# Side-chain replacements in a minibinder against the RimO N-terminal domain

Target, the MTTase N-terminal domain of ribosomal protein uS12 methylthiotransferase RimO from Syntrophotalea carbinolica: RKVSMISLGCAKNLVDAEVMLGYLPQDRFEITTDEAQADIIIVNTCGFISDAKEESVETLLEAIEYKKSGNCTLLVVTGCLSQRYAEDMAKELPEVDILLGTGDVPRILELIEAHDR

Starting minibinder, 71 residues: PSPEEVKLDILIRIARFLVTVQYYEEASKGLFDPEESVEFTKRDLRKNMPGMSPAEVERIARQVVREAMAQ

Computed backbone of the complex, before any changes:
């Protein structure tokens, strides 16, 4: 399965992205920079109240469009605020399949596999 | 609905979610400025929906912020 990771905002998000991708077995997941071809899109946010807000809007809009009419079958949003507002996000953005808090990063493979079942 | 209407619906929902988050984080601290949120939402609408009239951009942005604060 092809995975595209979009990291927004700070340098900490880039480190977290590398750790998160390290939990995905390379024999089952291929990392791609082409969102249009990705089966799984992961949007890794630093938060929704920083300089990255405009970028977050554009990234989420594109990701949801790929989920509705592209190859994407699974949309994951991660970040420190996504878990706090998971209920609100599920209400407004039902296209998001998995909301992953920073404490749940080691569980990303488990959550993807549970969703696929 | 047309592709543009679908895109606008998605954009409105994203914008409403983001204003909701900002409202929850800032309002209890007396820091939330609804006019600032309106201006950010208008900018997002103009950038992502360039064919939309200025009047429609204003109307939708104010509605988004109003709805987010009412939750």
């Amino acid at each position: 399965r092809k995975v595209s990771m979009i990291s927004l905002g700070c340098a900490k998000n880039l480190v977290d992205a590398e750790v998160m991708l390290g939990y995905l077995p390379q024999d089952r997941f291929e990392i791609t920079t082409d969102e249009a071809q990705a089966d799984i899109i992961i949007v890794n946010t630093c938060g929704f109240i920083s300089d990255a807000k405009e970028e977050s809007v554009e990234t989420l809009l594109e990701a949801i469009e790929y989920k509705k009419s592209g190859n994407c079958t699974l949309l994951v949003v991660t970040g420190c605020l996504s878990q706090r507002y998971a209920e609100d996000m599920a209400k407004e953005l039902p296209e998001v399949d998995i909301l992953l808090g920073t404490g749940d990063v080691p569980r990303i493979l488990e959550l993807i596999e549970a969703h696929d079942r | 609905p047309s592709p543009e209407e679908v895109k606008l619906d998605i954009l409105i929902r994203i914008a409403r979610f983001l204003v909701t988050v900002q409202y929850y984080e800032e309002a209890s601290k007396g820091l939330f400025d609804p006019e600032e949120s309106v201006e950010f939402t208008k900018r997002d609408l103009r950038k992502n929906m360039p064919g939309m009239s200025p009047a429609e951009v204003e109307r939708i942005a104010r509605q988004v912020v109003r709805e987010a604060m009412a939750q």

The site on the target is mostly helical. Val57, Leu60, Leu61 and Ile64 form a hydrophobic patch that continues toward Tyr85, Met89 and Leu93. Around it lie the acidic Glu54, Glu58, Glu65, Asp88, Glu92 and Glu95, along with the basic Lys53, Lys68 and Arg84. The binder covers this surface with helices 1 and 2.

All structures and binding outcomes here are predictions, with no experimental measurements behind them. Each mutant is built on the running best and compared with it.

## Around target Leu61 and Tyr85

K7R+N48F is a better predicted binder than the starting design. On binder helix 1, Arg7 keeps the lysine's contact with target Leu61 and adds a salt bridge to Glu65. On helix 2, Asn48 touches only target Leu61, whereas phenylalanine also covers Val57 and Glu58. Either the charge pair or the extra buried surface could account for the gain. Both replacements carry forward in the new running best.

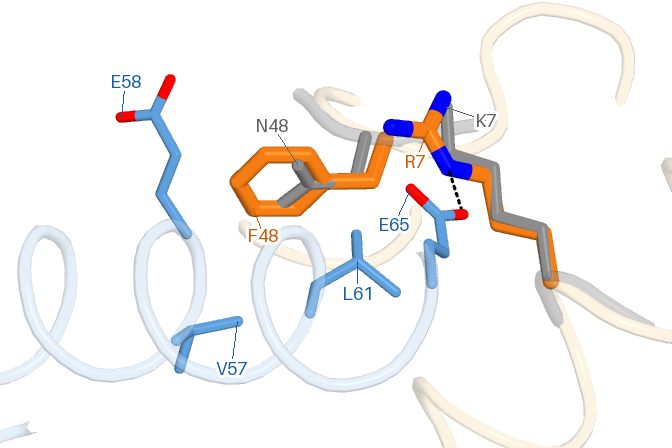
N48F and K7R, with old side chains in gray, new ones in orange, and target Val57, Glu58, Leu61 and Glu65 in blue. In every panel, a dashed line is a polar contact in that particular model; the text goes by what most predictions agree on, which may be fewer bonds.

I10T+Y24K is predicted to be harmless but no improvement, so the running best stays. On helix 1, Thr10 still rests against target Leu61 and Ile64, and it hydrogen bonds to Lys68 where isoleucine simply packs. Binder Lys24 retains the tyrosine's contact with target Tyr85 and pairs with Asp88. The new polar interactions may just offset the loss of nonpolar bulk.

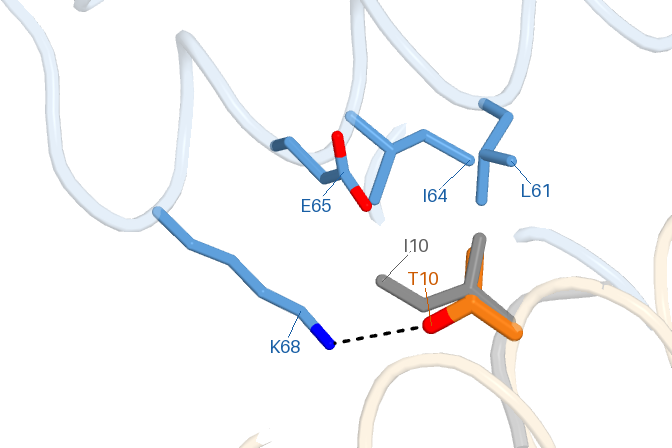
I10T beside target Leu61, Ile64, Glu65 and Lys68.

With V21I+F48Y, the modelled interface is about as good as before, and neither replacement is kept. Binder Ile21, on helix 1, meets target Ile49 and Tyr85 just as valine does, and binder Tyr48 covers the same residues as phenylalanine. The added carbon and hydroxyl find no new partners, which fits the neutral result.

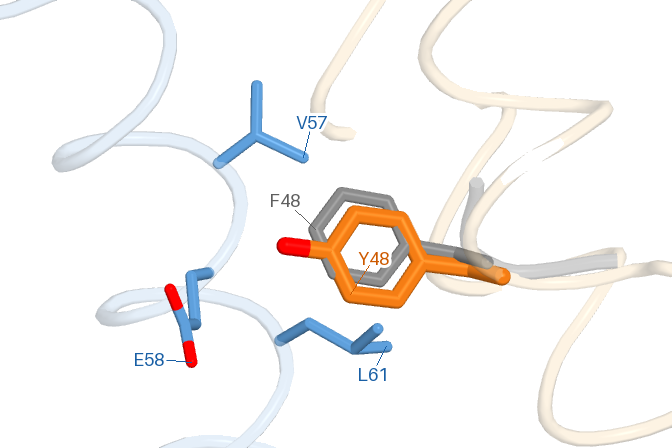
Binder F48Y with target Val57, Glu58 and Leu61.

## Helix 2 and the facing side of helix 1

The calculation disfavors F40Y+Q71V. Binder Phe40, on helix 2, only grazes target Lys53, and tyrosine grazes Ser50 instead. At the binder's C-terminus, valine gives up the glutamine's faint contact with target Lys91. These small differences explain little, although binder Val21, Gln22 and Glu25 all lose their packing against target Ile49, suggesting an indirect cost.

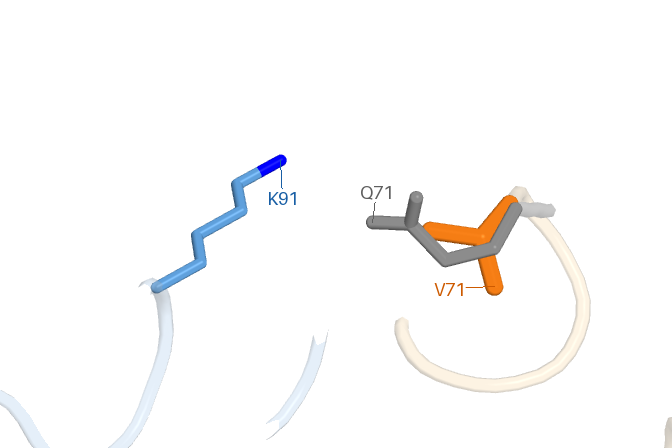
Q71V shown with target Lys91.

L18K+F48W is expected to be a weaker binder. Leu18 on helix 1 lies against the target's Phe48 and Lys53, while lysine makes only glancing contacts and brings a positive charge near Lys53. At the binder's own position 48, tryptophan holds target Glu58 and Leu61 but loses Val57, despite its larger ring. Either loss of packing could be responsible.

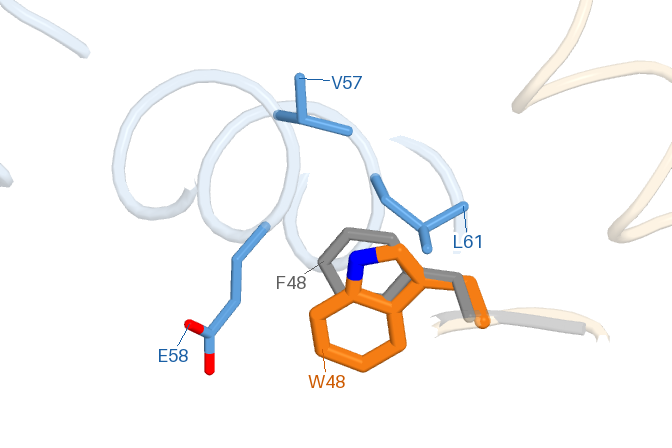
Binder F48W next to target Val57, Glu58 and Leu61.

The modelled interface improves with V21A+D44Q, which becomes the running best. Binder Ala21 keeps target Tyr85 but lets go of Ile49. On helix 2, Gln44 sits on target Val57 as aspartate does, and nearby binder Phe40 now settles against target Glu54 and Val57. A neutral amide plausibly suits this acid-flanked hydrophobic spot better than a carboxylate, though neither replacement is tested alone. The gain comes despite lost salt bridges to target Arg84 and Glu54.

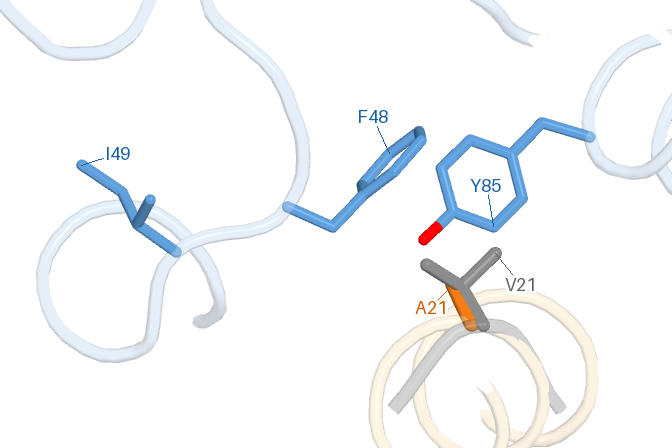
V21A with the target's Phe48, Ile49 and Tyr85.

R16K+F40E is a much poorer predicted binder. On helix 1, Lys16 still touches target Glu92 but lacks the arginine's salt bridge to it. Binder Glu40 pairs with target Lys53, at the price of the ring's packing across Lys53, Glu54 and Val57. The new charge pair apparently cannot repay those losses.

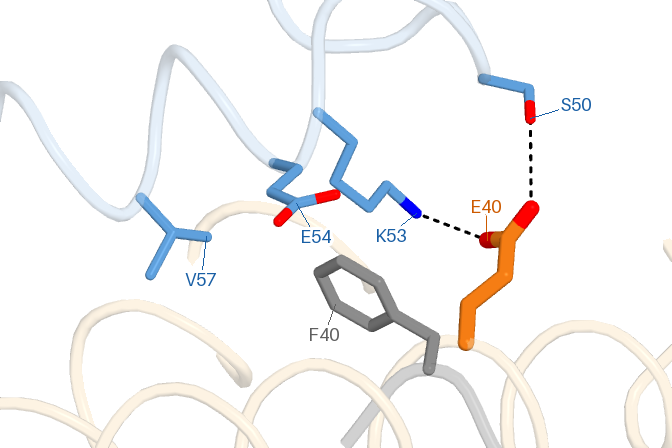
F40E among target Ser50, Lys53, Glu54 and Val57.

F17L+K47R is favored by the calculation, and both replacements join the running best. On helix 1, Leu17 gives up the ring's contact with the target's Phe48, keeps Asp88, Met89 and Glu92, and gains Tyr85 and Leu93. On helix 2, Arg47 makes the same salt bridge to target Glu58 as lysine. The contacts suggest that branched leucine fits this hollow better, but the arginine may contribute too.

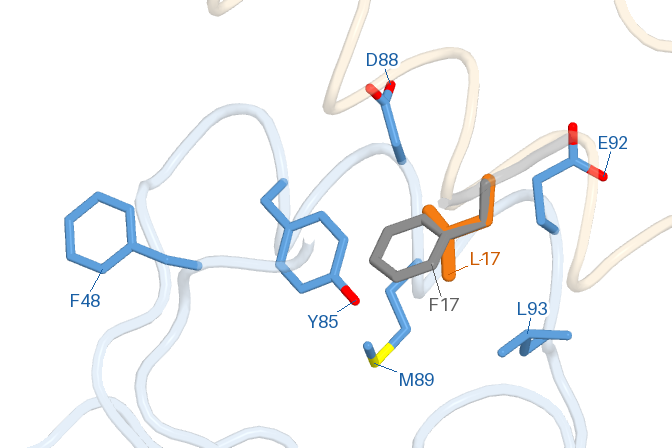
F17L surrounded by target Phe48, Tyr85, Asp88, Met89, Glu92 and Leu93.

## The hydrophobic center and its acidic rim

With I14K+L18M, the modelled interface deteriorates sharply. Ile14 on helix 1 nestles among target Val57, Leu60, Leu61 and Leu93. Lysine abandons Leu60 and Leu93 and forms salt bridges with Glu54 and Glu58, while binder Met18 extends from target Lys53 to Glu54 and Val57. The whole binder shifts, and its Arg7 loses target Leu61 and Glu65. A likely reading is that the hydrophobic center cannot accommodate a charge, so the new salt bridges reflect a displaced binder.

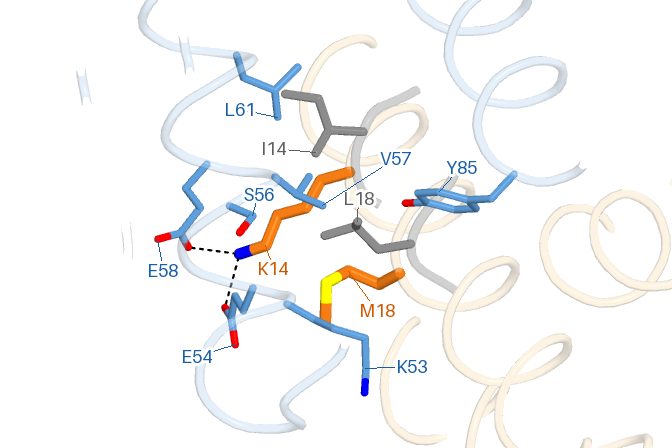
I14K and L18M with target Lys53, Glu54, Val57, Glu58 and Leu61.

R7L+L11V is predicted to be harmful. Binder Leu7 preserves the contact with target Leu61 but cannot pair with Glu65. A turn along helix 1, Val11 packs against target Leu61, which Leu11 only brushes. That snugger contact seems too little to cover the missing salt bridge, and binder Ile10 also slips off target Lys68.

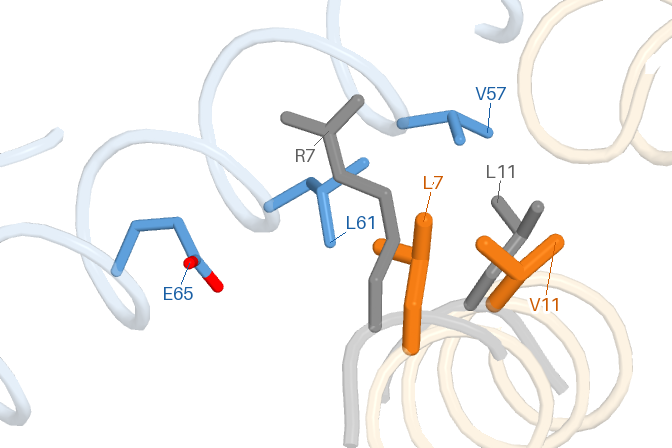
R7L and L11V near target Val57, Leu61 and Glu65.

R13A+R16V is expected to be a far weaker binder. On helix 1, Arg13 hydrogen bonds to the backbone of target Glu92 and pairs with Glu95, while binder Arg16 pairs with the Glu92 side chain. Alanine and valine both touch Glu92 but supply none of these polar interactions. Binder Glu67 also ends up near that target carboxylate, probably adding repulsion.

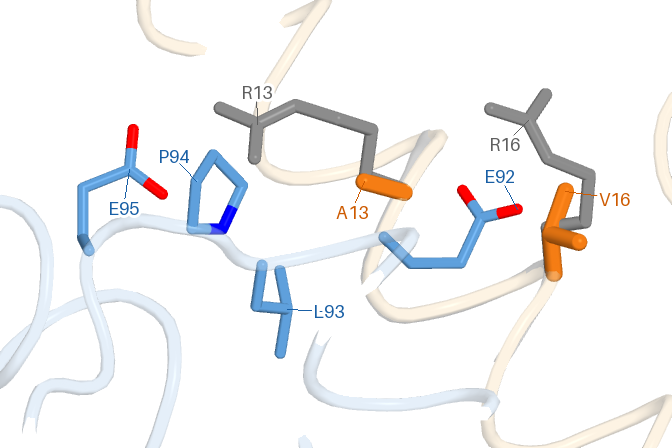
R13A and R16V facing target Glu92, Leu93, Pro94 and Glu95.

L18F+F40H gives a poorer predicted binder. Leu18 in the running best leans only on target Lys53, and phenylalanine adds the target's Phe48, Ser56, Val57 and Leu60. Binder His40, meanwhile, keeps target Lys53 but loses Glu54 and Val57. The loss at position 40 may outweigh the gain at 18, or the new ring may crowd the site. Broader contact at one position does not ensure a better design.

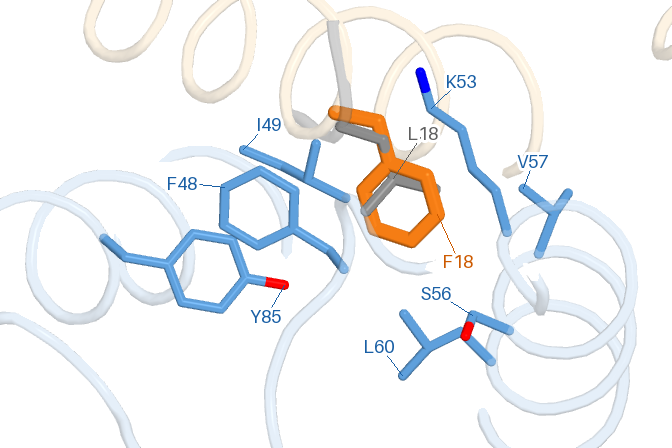
L18F amid target Phe48, Lys53, Ser56, Val57 and Leu60.

The calculation strongly disfavors R13K+Q71K. Binder Lys13 keeps the positive charge, yet lies against target Leu93 and makes neither the backbone hydrogen bond to Glu92 nor the salt bridge to Glu95. Binder Lys71 trades a faint touch on target Glu92 for a backbone hydrogen bond with Arg84. Position 13 appears to depend on arginine's reach and its flat array of hydrogen-bond donors.

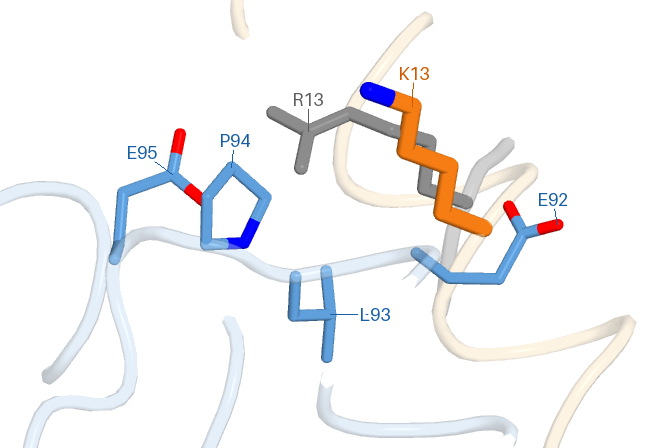
R13K alongside target Glu92, Leu93, Pro94 and Glu95.

The modelled interface deteriorates with R7W+A21T. Binder Trp7 spreads over target Leu61, Ile64, Glu65 and Lys68 but forfeits the salt bridge to Glu65. Binder Thr21 touches target Tyr85, as alanine does. Taken with the R7L mutant, this suggests that charge pairing matters more than bulk at position 7, though threonine may carry its own cost.

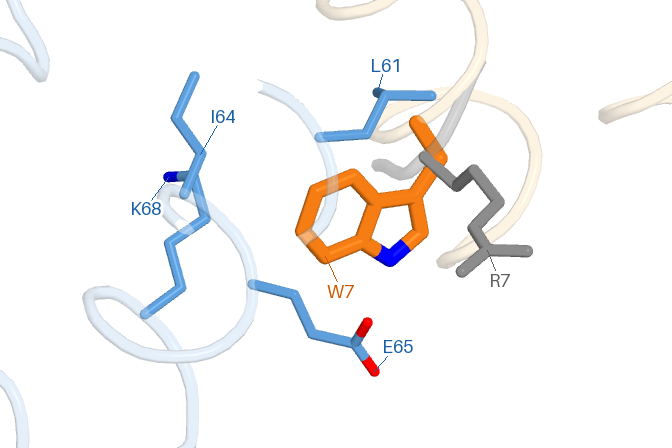
R7W with target Leu61, Ile64, Glu65 and Lys68.

## Around target Lys53, Val57 and Leu93

L18K+Q44I is predicted to be harmful. Binder Lys18 leaves target Lys53 and merely skims the target's Phe48, Ile49, Ser50 and Ala52, and the hydrogen bond from binder Gln22 to Lys53 disappears. Binder Ile44 keeps the glutamine's contact with target Val57, but its helix 2 neighbors Phe40 and Phe48 lose target Glu54 and Val57, respectively. Lysine again packs poorly at position 18, perhaps repelled by target Lys53.

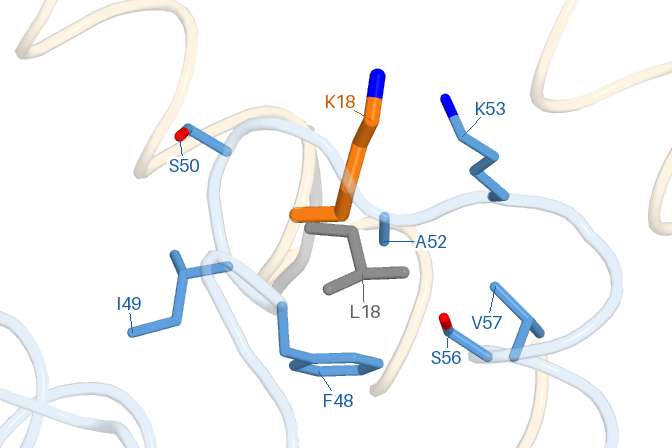
L18K near the target's Phe48, Ile49, Ser50, Ala52 and Lys53.

I14V+F40N is expected to bind much more weakly. Binder Val14, a carbon shorter than isoleucine, retains target Val57, Leu60 and Leu93 but no longer reaches Leu61. Binder Asn40 scarcely meets target Lys53 and loses the ring's contacts with Glu54 and Val57. Thinning the nonpolar packing on both helices at once probably explains the size of the drop.

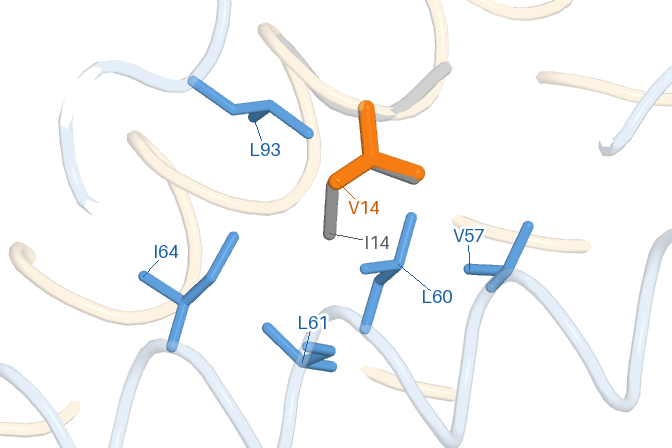
I14V among target Val57, Leu60, Leu61, Ile64 and Leu93.

R13K+L18A is a far poorer predicted binder. Binder Lys13 again rests on target Leu93 without the arginine's bonds to Glu92 and Glu95, and binder Ala18 touches the target's Phe48 in place of Lys53. The same large drop with a different partner replacement points toward R13K, without clearing L18A.

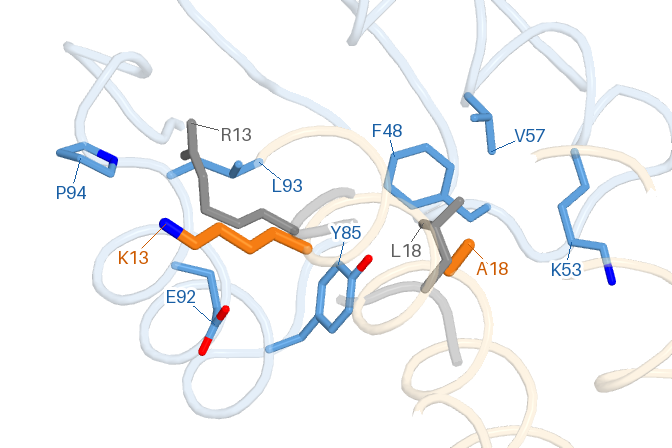
L18A and R13K with target Phe48, Lys53, Val57, Glu92 and Leu93.

## The whole interface

The best design overall is K7R+F17L+V21A+D44Q+K47R+N48F. It is a far better predicted binder than the start, and its interface is modelled with confidence.

Its sequence: PSPEEVRLDILIRIARLLVTAQYYEEASKGLFDPEESVEFTKRQLRRFMPGMSPAEVERIARQVVREAMAQ

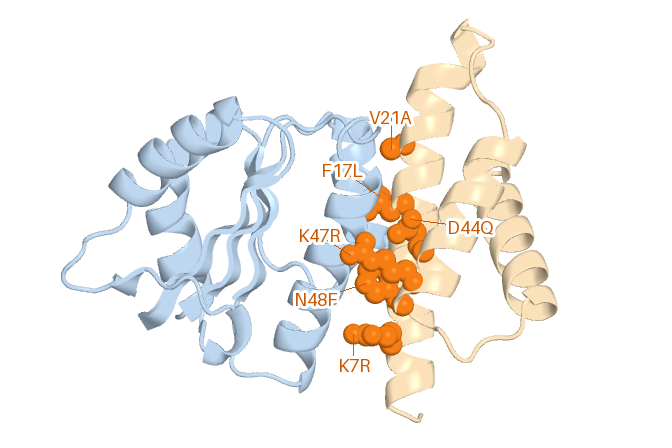
The final complex, with the target in pale blue, the binder in pale orange and side chains that differ from the start as orange spheres.

Because the replacements come in pairs, preferences at single positions are inferences. At the center, the predictions favor well-fitted hydrophobic side chains: binder Ile14 against target Val57, Leu60, Leu61 and Leu93, binder Leu17 by target Tyr85 and Met89, and leucine at position 18. From helix 2, they favor Phe40 and Phe48 around target Val57, with neutral Gln44 between them. Tyrosine is tolerated at binder position 48, and alanine suffices at 21.

At the acidic rim, the predictions favor arginine, most clearly binder Arg13 for target Glu95 and the Glu92 backbone. Binder Arg7, Arg16 and Arg47 pair with target Glu65, Glu92 and Glu58, respectively.

On the binder, the calculations argue against lysine at 14 or 18, a shorter side chain at 14, more polar residues at 40, tryptophan at 48, and hydrophobic substitutes for Arg7, Arg13 or Arg16. At 13 and 16, even lysine appears only in strongly disfavored mutants.